# Reshaping a minibinder against a Selaginella methyltransferase

A methionine sits just past the end of a strand in this methyltransferase from Selaginella moellendorffii, offering a binder both a nonpolar side chain and a backbone for hydrogen bonding. The starting design, a 63-residue minibinder, used both.

Target sequence: MAGLKFPASLNKLSDQDKAPLLEPRTVHKLLRVMGGKNNGKKLLSPNDSSVRPMMEVVRGAVFNMLQARGGYTGGLPPGKWLDLYSGTGSVGIEALSRGCLAAHFIEMDPWVISKVLKPNLDATNYTEQSVVHMLKVETYLEKQATNPKAEVFDYISVTPPYEAVHYPTLMEQLSTSPLVGDYTYVIVEYPLKSKDEMPEACGPLAKIVDRRYGRTHLAVYGPNP

Starting binder: MKPKSERDAQQMFVMTAAKLRFLESGADTRNMSFEDDDLKELTPEQYKEYLKRNLEKLKKILE

Backbone model:
């Protein structure tokens, strides 16, 4: 666009890579928290396809499975959730609603953070239990790999945009990450075309679920029996 | 700050500019973490100035 003071070579980047600088978008309230303290609370979501939140039925199924494996009635065991590619924050917010003590949200798009994610955290009163990291997931994982103070997460959700991620590379980063411990659950949403690329393990964790939900596939990596 | 490629420099520029715009917009920064932890001792004004200097360096690399 005329009048921008950015280097012309930025035009070589895809729209996805330029997204943090693109024009403002609009929002609507199509999502809701499916269980826990905030059951039924509506969440903001962008009107366009730039953010693809996990479907409510899939999110409900994931959290019900995690609660059953944790042995707690009425909620998740207390723990720390890492929401990679967090977008609206629906997954991390669901975790907090169901009993997680803290959540970290990795989101690179400042518009999504300011107009969607942070407002959703405020509306659910989870701002104080949350940390929002404004950077790419791959960069976050790389930096944590050399961080001597890195702490294990109890749960990690991985919901990247279609076409944005090479799953073997991402899963290798997770497999060697200090953020993944022996008792971590890693939940990965992936497209059908990546099914044969999904590993049978993630670091110390085994693939305990691999299931189709419509156009979306879900792999869960968890503690070995 | 040394980009590994022209594409890396382009992506670093976009993210640095986005951080600066976010901070200049007056957006809520409570409970946020930015990628460079060695800069946590800077005031918000000092951090903005650091980002501006980095943008100029990246701009020259991308000329």
């Amino acid at each position: 666009m005329a009048g921008l003071k950015f280097p012309a070579s930025l035009n070589k980047l895809s729209d996805q890579d330029k997204a943090p600088l693109l024009e403002p978008r609009t929002v609507h309230k199509l999502l809701r928290v499916m269980g826990g303290k905030n059951n039924g609370k509506k969440l903001l979501s962008p009107n366009d396809s730039s953010v693809r939140p996990m479907m409510e039925v899939v999110r409900g199924a994931v959290f019900n499975m995690l609660q059953a494996r944790g042995g707690y009635t009425g909620g998740l065991p207390p723990g720390k959730w890492l929401d990679l590619y967090s977008g609206t924050g629906s997954v991390g917010i669901e975790a907090l609603s169901r009993g997680c003590l803290a959540a970290h949200f990795i989101e690179m798009d400042p518009w999504v953070i300011s107009k969607v994610l942070k407002p959703n955290l405020d509306a659910t009163n989870y701002t104080e239990q949350s940390v929002v990291h404004m950077l790419k997931v791959e960069t976050y994982l790389e930096k944590q790999a050399t961080n001597p103070k890195a702490e294990v997460f109890d749960y990690i959700s991985v919901t990247p945009p279609y076409e944005a991620v090479h799953y073997p590379t991402l899963m290798e980063q997770l497999s060697t990450s200090p953020l993944v411990g022996d008792y971590t659950y890693v939940i990965v949403e992936y497209p059908l075309k990546s099914k044969d690329e999904m590993p049978e393990a993630c670091g110390p964790l085994a693939k305990i679920v691999d299931r189709r939900y419509g156009r979306t596939h879900l792999a869960v990596y968890g503690p070995n029996p | 700050m040394k980009p590994k490629s022209e594409r890396d420099a382009q992506q670093m520029f976009v993210m640095t500019a986005a951080k600066l715009r976010f901070l200049e917009s007056g957006a809520d920064t409570r409970n946020m973490s930015f990628e460079d932890d060695d800069l946590k001792e800077l005031t918000p004004e000092q951090y903005k100035e650091y980002l501006k200097r980095n943008l100029e360096k990246l701009k020259k690399i991308l000329e």

All structures and outcomes described here were computed, and none was measured.

That methionine, target M134, lay against binder K19, F22, M32 and F34. The binder's first helix also covered target F6, P7, L10, P20, L21 and P110. The following loop passed target K118 and paired with the backbone of target V132 and M134, while the second helix touched target P7.

Each variant carried one or two replacements in the binder and was compared with its parent, the best design up to that point.

## A27R

A27R weakened the modelled interaction. Binder A27, in the loop, had only grazed target S114. Arginine packed against that serine and formed a salt bridge with target E23, and binder Q11 gained a hydrogen bond to target K136. However, the backbone hydrogen bond from binder D28 to target K118 disappeared. An exposed salt bridge may have been poor compensation for disturbing the loop.

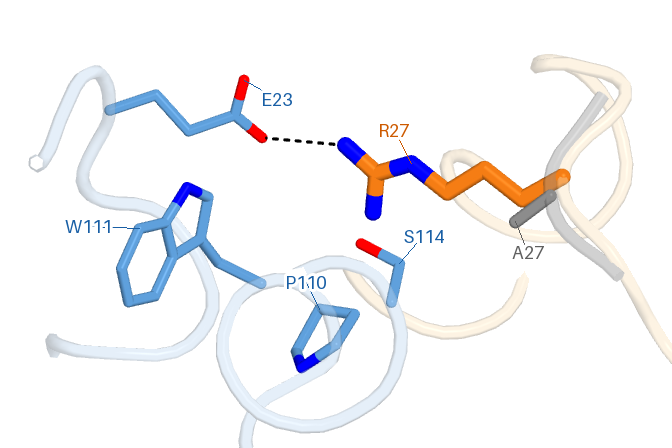
A27R with target E23, P110, W111 and S114; in close-ups the old side chain is gray, the new one orange and target residues blue. Here and below, any dashes link polar atoms that lie close in one sampled model; some don't hold up in repeat predictions, and the text doesn't count them.

## F22W/A27K

With F22W/A27K, computed binding went down. Binder F22 had rested on a nonpolar patch formed by target P110, I113 and M134, while A27 hardly reached the target. The variant could not be placed reliably, so its contacts are unknown. Tryptophan may have crowded the patch, or lysine may have been unwelcome near target K118.

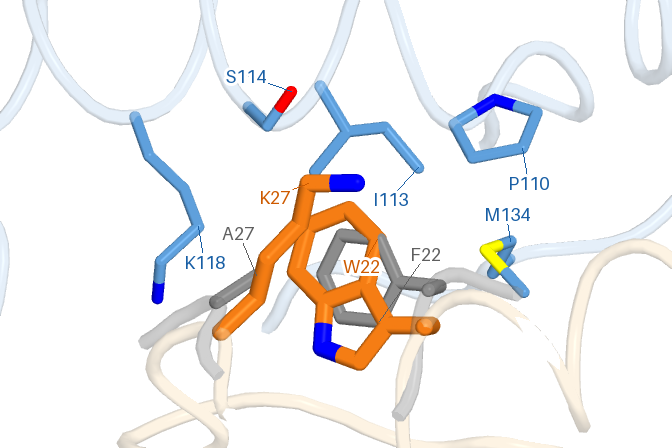
F22W/A27K with target P110, I113, S114, K118 and M134.

## R21W/N31T

R21W/N31T left computed binding about level. In the first helix, binder R21 had packed on target L21 and hydrogen-bonded to its backbone; tryptophan instead lay against target M1, P110 and W111. In the loop, threonine kept N31's backbone pairing with target V132 and added hydrogen bonds to the backbone of target T127 and S130. Binder A18 lost target P20 and binder D28 lost its backbone bond to target K118, perhaps cancelling the gains.

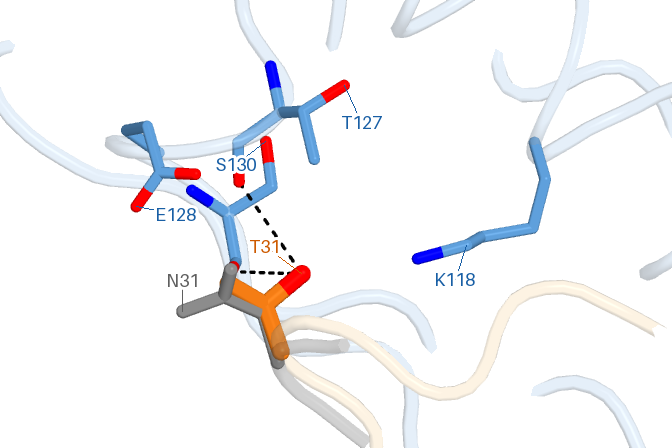
N31T with target K118, T127, E128 and S130.

## R7M/F13I

The R7M/F13I variant was expected to be a weaker binder. In the first helix, R7 had formed a salt bridge with target D17, and F13 had covered target F6, P7 and L10. The replacements removed a charge and an aromatic ring together. No dependable model of the complex emerged, leaving the cause uncertain.

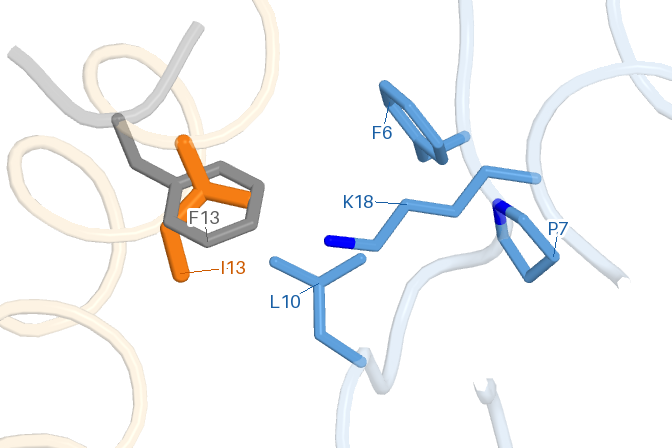
F13I with target F6, P7, L10 and K18.

## D28F/S33T

D28F/S33T was far inferior by the score. Binder D28 had held target K118 through a salt bridge, packing and a backbone hydrogen bond, although it lay near the like-charged target D122. Binder S33 had paired with the backbone of target V132 and M134. Both replacements could have disturbed the loop, but the variant's position was too uncertain to show how.

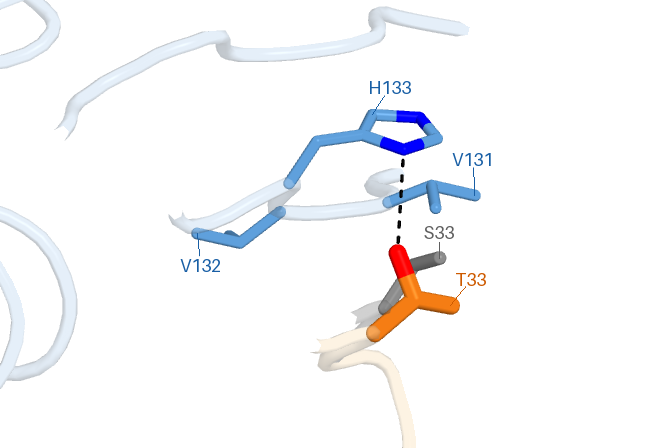
S33T with target V131, V132 and H133.

## A27I/L39G

A27I/L39G made the modelled interaction much stronger, and this variant became the parent. Where alanine had scarcely touched target S114, isoleucine packed against both S114 and K118. A branched hydrocarbon suits the nonpolar stem of a lysine. Binder N31 gained a hydrogen bond to target K118, while binder D28 gave up its salt bridge there and also escaped target D122.

Loop position 39 made no lasting contact as either leucine or glycine, though glycine may have let the loop settle differently. The credit belongs to the pair, since neither replacement was tested alone.

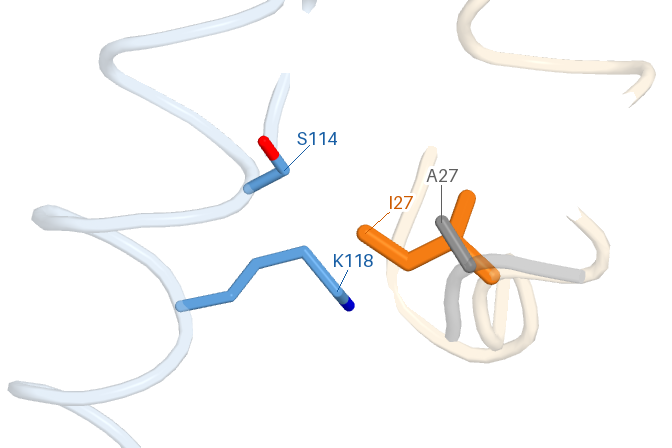
A27I with target S114 and K118.

## K19R

Computed binding fell with K19R. Binder K19, in the first helix, had packed on target M134. Arginine kept that contact and also reached target P110, so the contacts do not explain the decline. Possibly its broad, strongly hydrated tip was less suited to this nonpolar surface.

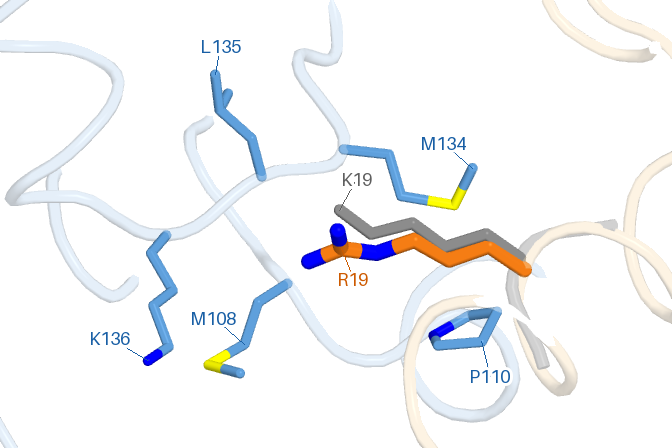
K19R with target M108, P110, M134, L135 and K136.

## E35Y/D37E

E35Y/D37E gave a weaker modelled interaction. In this parent, both loop residues only brushed the target around K143. Tyrosine packed on target H133 and L135 and hydrogen-bonded to H133, while E37 barely reached target T139. Binder S33, F34 and Y47 also gained contacts with target M134. These additions do not account for the result, a reminder that more contact need not mean a better fit.

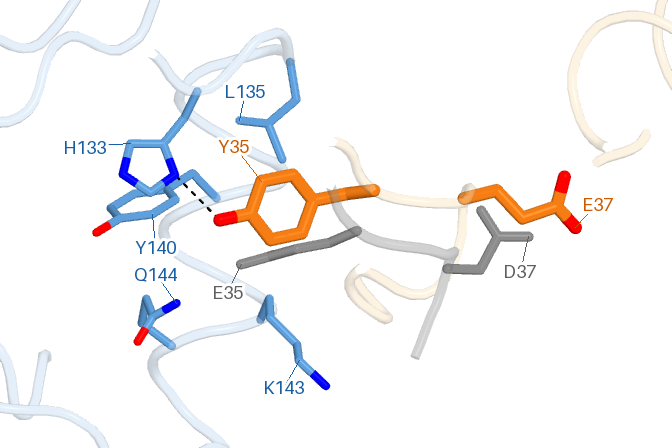
E35Y/D37E with target H133, L135, Y140, K143 and Q144.

## S33V/L62R

S33V/L62R scored about the same as the parent. Valine preserved serine's backbone pairing with target V132 and its packing on target H133, suggesting that the hydroxyl was dispensable. In the second helix, position 62 moved from target P7 to target L13. Binder E35 gained a salt bridge with target K143, but binder Q10 lost target S9 and binder F13 lost target P7.

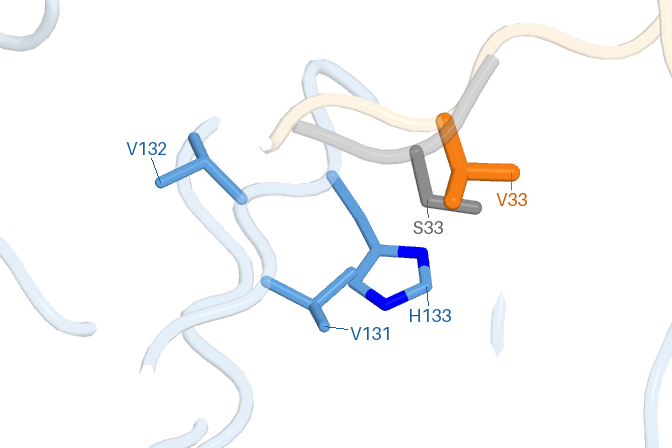
S33V with target V131, V132 and H133.

## R7H

R7H had little effect on computed binding. The shorter, mostly neutral histidine gave up the salt bridge with target D17 and only skimmed target L13 and D17. That ion pair apparently contributed little, as often happens where water competes for both charges.

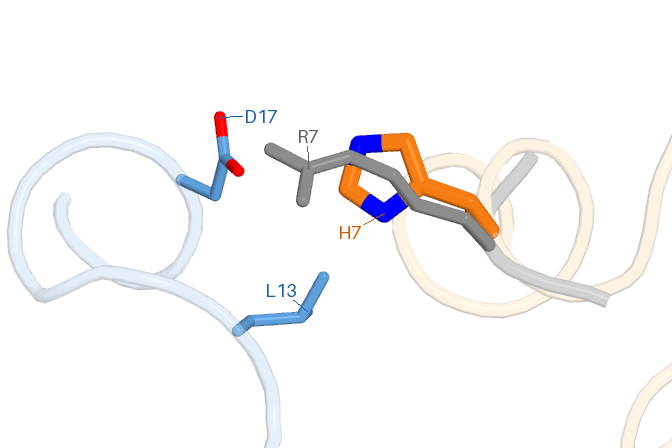
R7H with target L13 and D17.

## A18L/R21A

A18L/R21A was expected to bind about as well as the parent. Leucine extended position 18's packing from target P20 to target M1 and L21. One helical turn along, alanine touched target L4 but surrendered arginine's contacts, including backbone hydrogen bonds to target P20 and L21 and a salt bridge with target E23. Binder M15 also lost target P20. Added nonpolar packing may have balanced these losses.

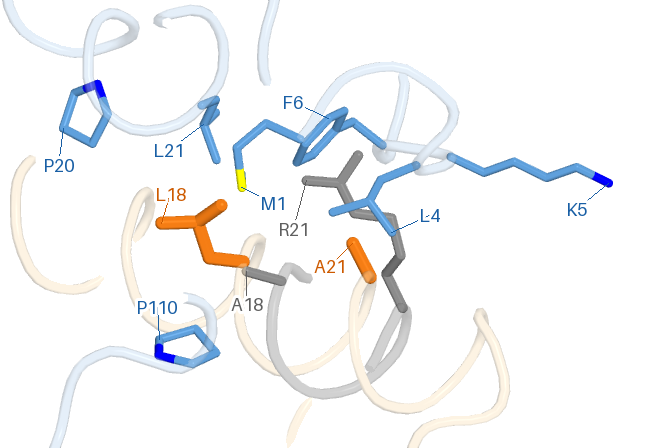
A18L/R21A with target M1, L4, K5, F6, P20, L21 and P110.

## E35T

Computed binding went up with E35T, which was carried forward. Glutamate had made only glancing contact with target K143 and Q144, whereas threonine hydrogen-bonded to K143. A short polar side chain has less freedom to lose on binding, which may have mattered more here than an opposite charge.

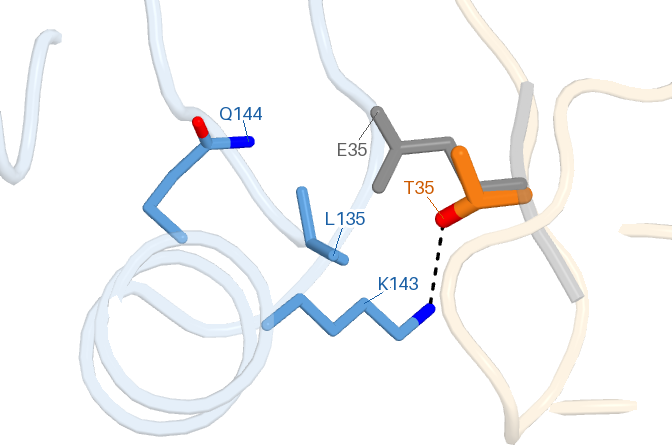
E35T with target L135, K143 and Q144.

## F13V/T35D

F13V/T35D left the modelled interaction essentially unchanged. Valine retained target F6 and L10 but no longer reached P7, and aspartate lost threonine's hydrogen bond to target K143. Binder A17 picked up target F6 and binder K59 bonded to the backbone of target K5, while binder M15 and A18 lost target P20. Neither the ring nor the threonine's bond seemed indispensable when other contacts could shift.

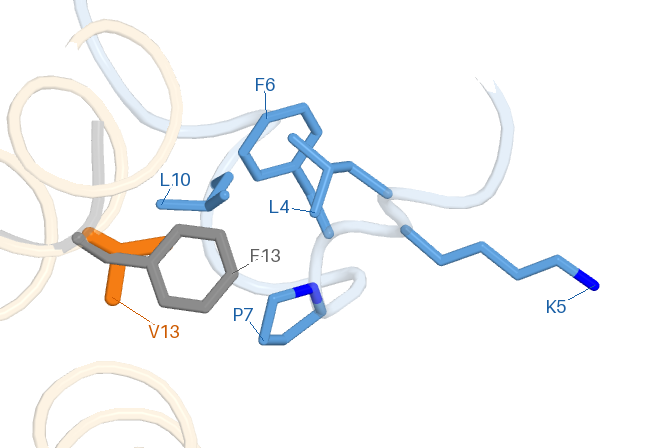
F13V with target L4, K5, F6, P7 and L10.

## D28Y/D37G

By the score, D28Y/D37G was on a par with the parent. Tyrosine kept the backbone bond to target K118, packed on target K118, D122 and T127, and hydrogen-bonded to D122. Position 37 remained at the fringe of target K143. Binder R30 gained a salt bridge with target E128 as binder R21 lost its own with target E23. This loop could evidently accommodate a ring at 28, so bulk alone is a doubtful explanation for the earlier D28F/S33T result.

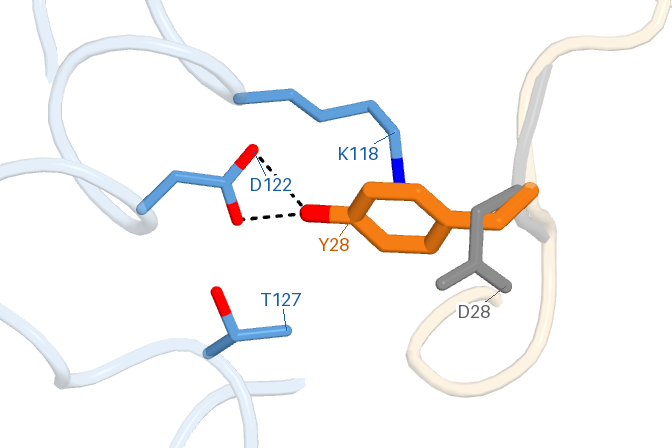
D28Y with target K118, D122 and T127.

## F22M

Computed binding held steady with F22M. Methionine covered the same target residues as phenylalanine: P110, I113, S114 and M134. Nearby, binder M32 shifted from target I113 to K118, and binder N31 bonded to target S130. The patch appeared to need nonpolar coverage without requiring an aromatic ring.

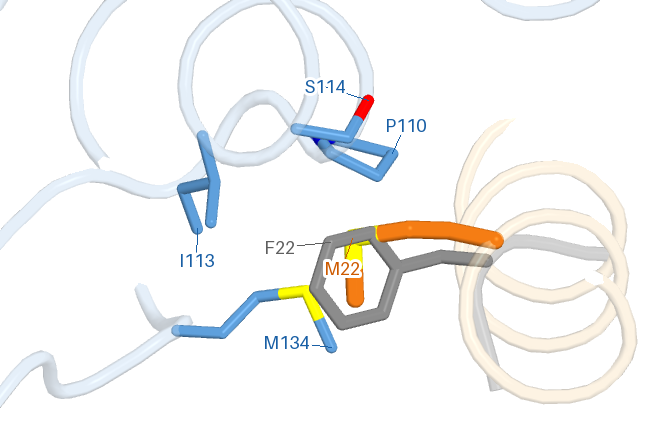
F22M with target P110, I113, S114 and M134.

## R21L/G39E

R21L/G39E was inferior by the score. Leucine packed on target M1 and L4 but lacked arginine's bonds to target L21 and E23. Glutamate packed on target K143 and N147 and hydrogen-bonded to target T146, where glycine had hardly touched. Because earlier variants had tolerated losing R21, reduced loop flexibility at 39 is a plausible cause, though the two effects were not separated.

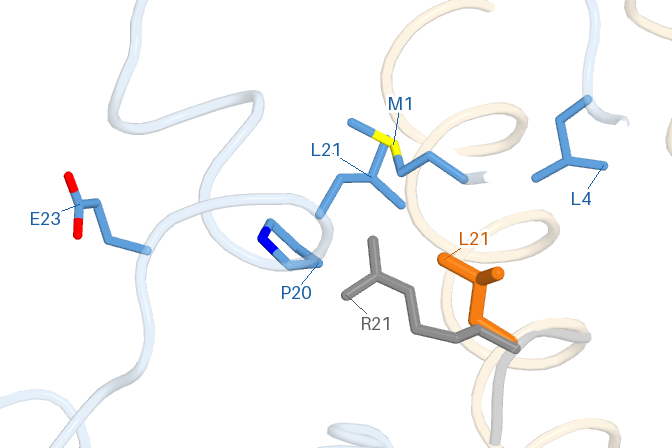
R21L with target M1, L4, P20, L21 and E23.

## L23M/K59Q

L23M/K59Q was expected to be a stronger binder and became the parent. In the second helix, K59 had only brushed target K5 and P7; glutamine packed on K5 and hydrogen-bonded to its backbone. Removing a positive charge beside a lysine may have helped. In the first helix, methionine just reached target M134, where leucine had made no steady contact. Binder Q10 gained a bond to target S9 and binder F13 reached target L4, while binder K19 lost target P110. The individual contributions remain unresolved.

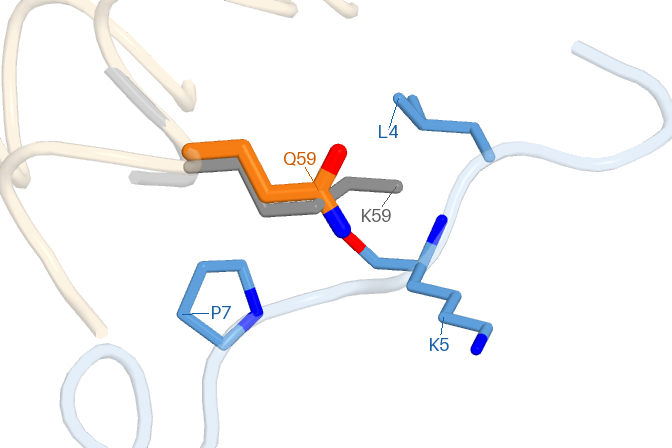
K59Q with target L4, K5 and P7.

## A18L/R21K

With A18L/R21K, the modelled interaction stayed much as it was. Position 18 traded packing on target P20 for target L21. Lysine kept neither arginine's packing on target M1 and L21 nor its salt bridge with target E23. Binder Q59 gained target P7, while binder Q10 lost target S9. Again, a variant lacking R21 showed no clear penalty.

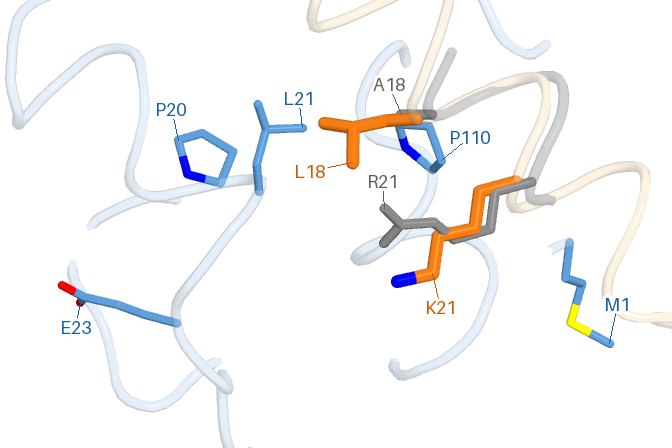
A18L/R21K with target M1, P20, L21, E23 and P110.

## The resulting design

The best design combined A27I/L39G, E35T and L23M/K59Q. It was predicted to be a much stronger binder than the starting design, and its interface was modelled with confidence.

Final binder: MKPKSERDAQQMFVMTAAKLRFMESGIDTRNMSFTDDDGKELTPEQYKEYLKRNLEKLQKILE

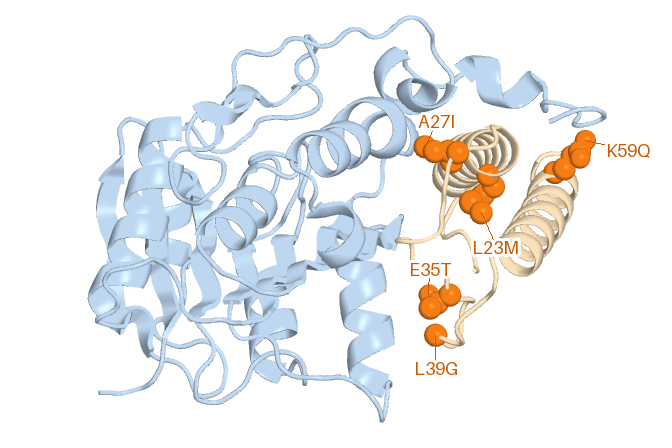
The whole final complex, with the target pale blue, the binder pale orange and side chains that differ from the start as orange spheres.

## What this target wants from a binder

The predictions favor a helix with a nonpolar face. Binder F13, V14, M15 and A18 covered the surface around target F6, L10, P20 and L21, and position 22 covered target P110, I113 and M134, with phenylalanine or methionine serving equally. Lysine was preferred to arginine at 19, while the arginines at 7 and 21 appeared replaceable.

In the loop, the predictions favor keeping backbone bonds from binder 28 to target K118 and from binder 31 and 33 to target V132; several side chains were compatible with these. They also favor isoleucine at 27 against target S114 and K118, together with glycine at 39, and a small polar threonine at 35 beside target K143. In the second helix, neutral glutamine at 59 near target K5 was favored in combination with methionine at 23.

The models argue against arginine at 27 and, less certainly because they came in pairs, lysine at 27, tryptophan at 22, tyrosine at 35, glutamate at 39, and the combinations R7M/F13I and D28F/S33T. Extra bulk or an extra salt bridge did not reliably raise computed binding.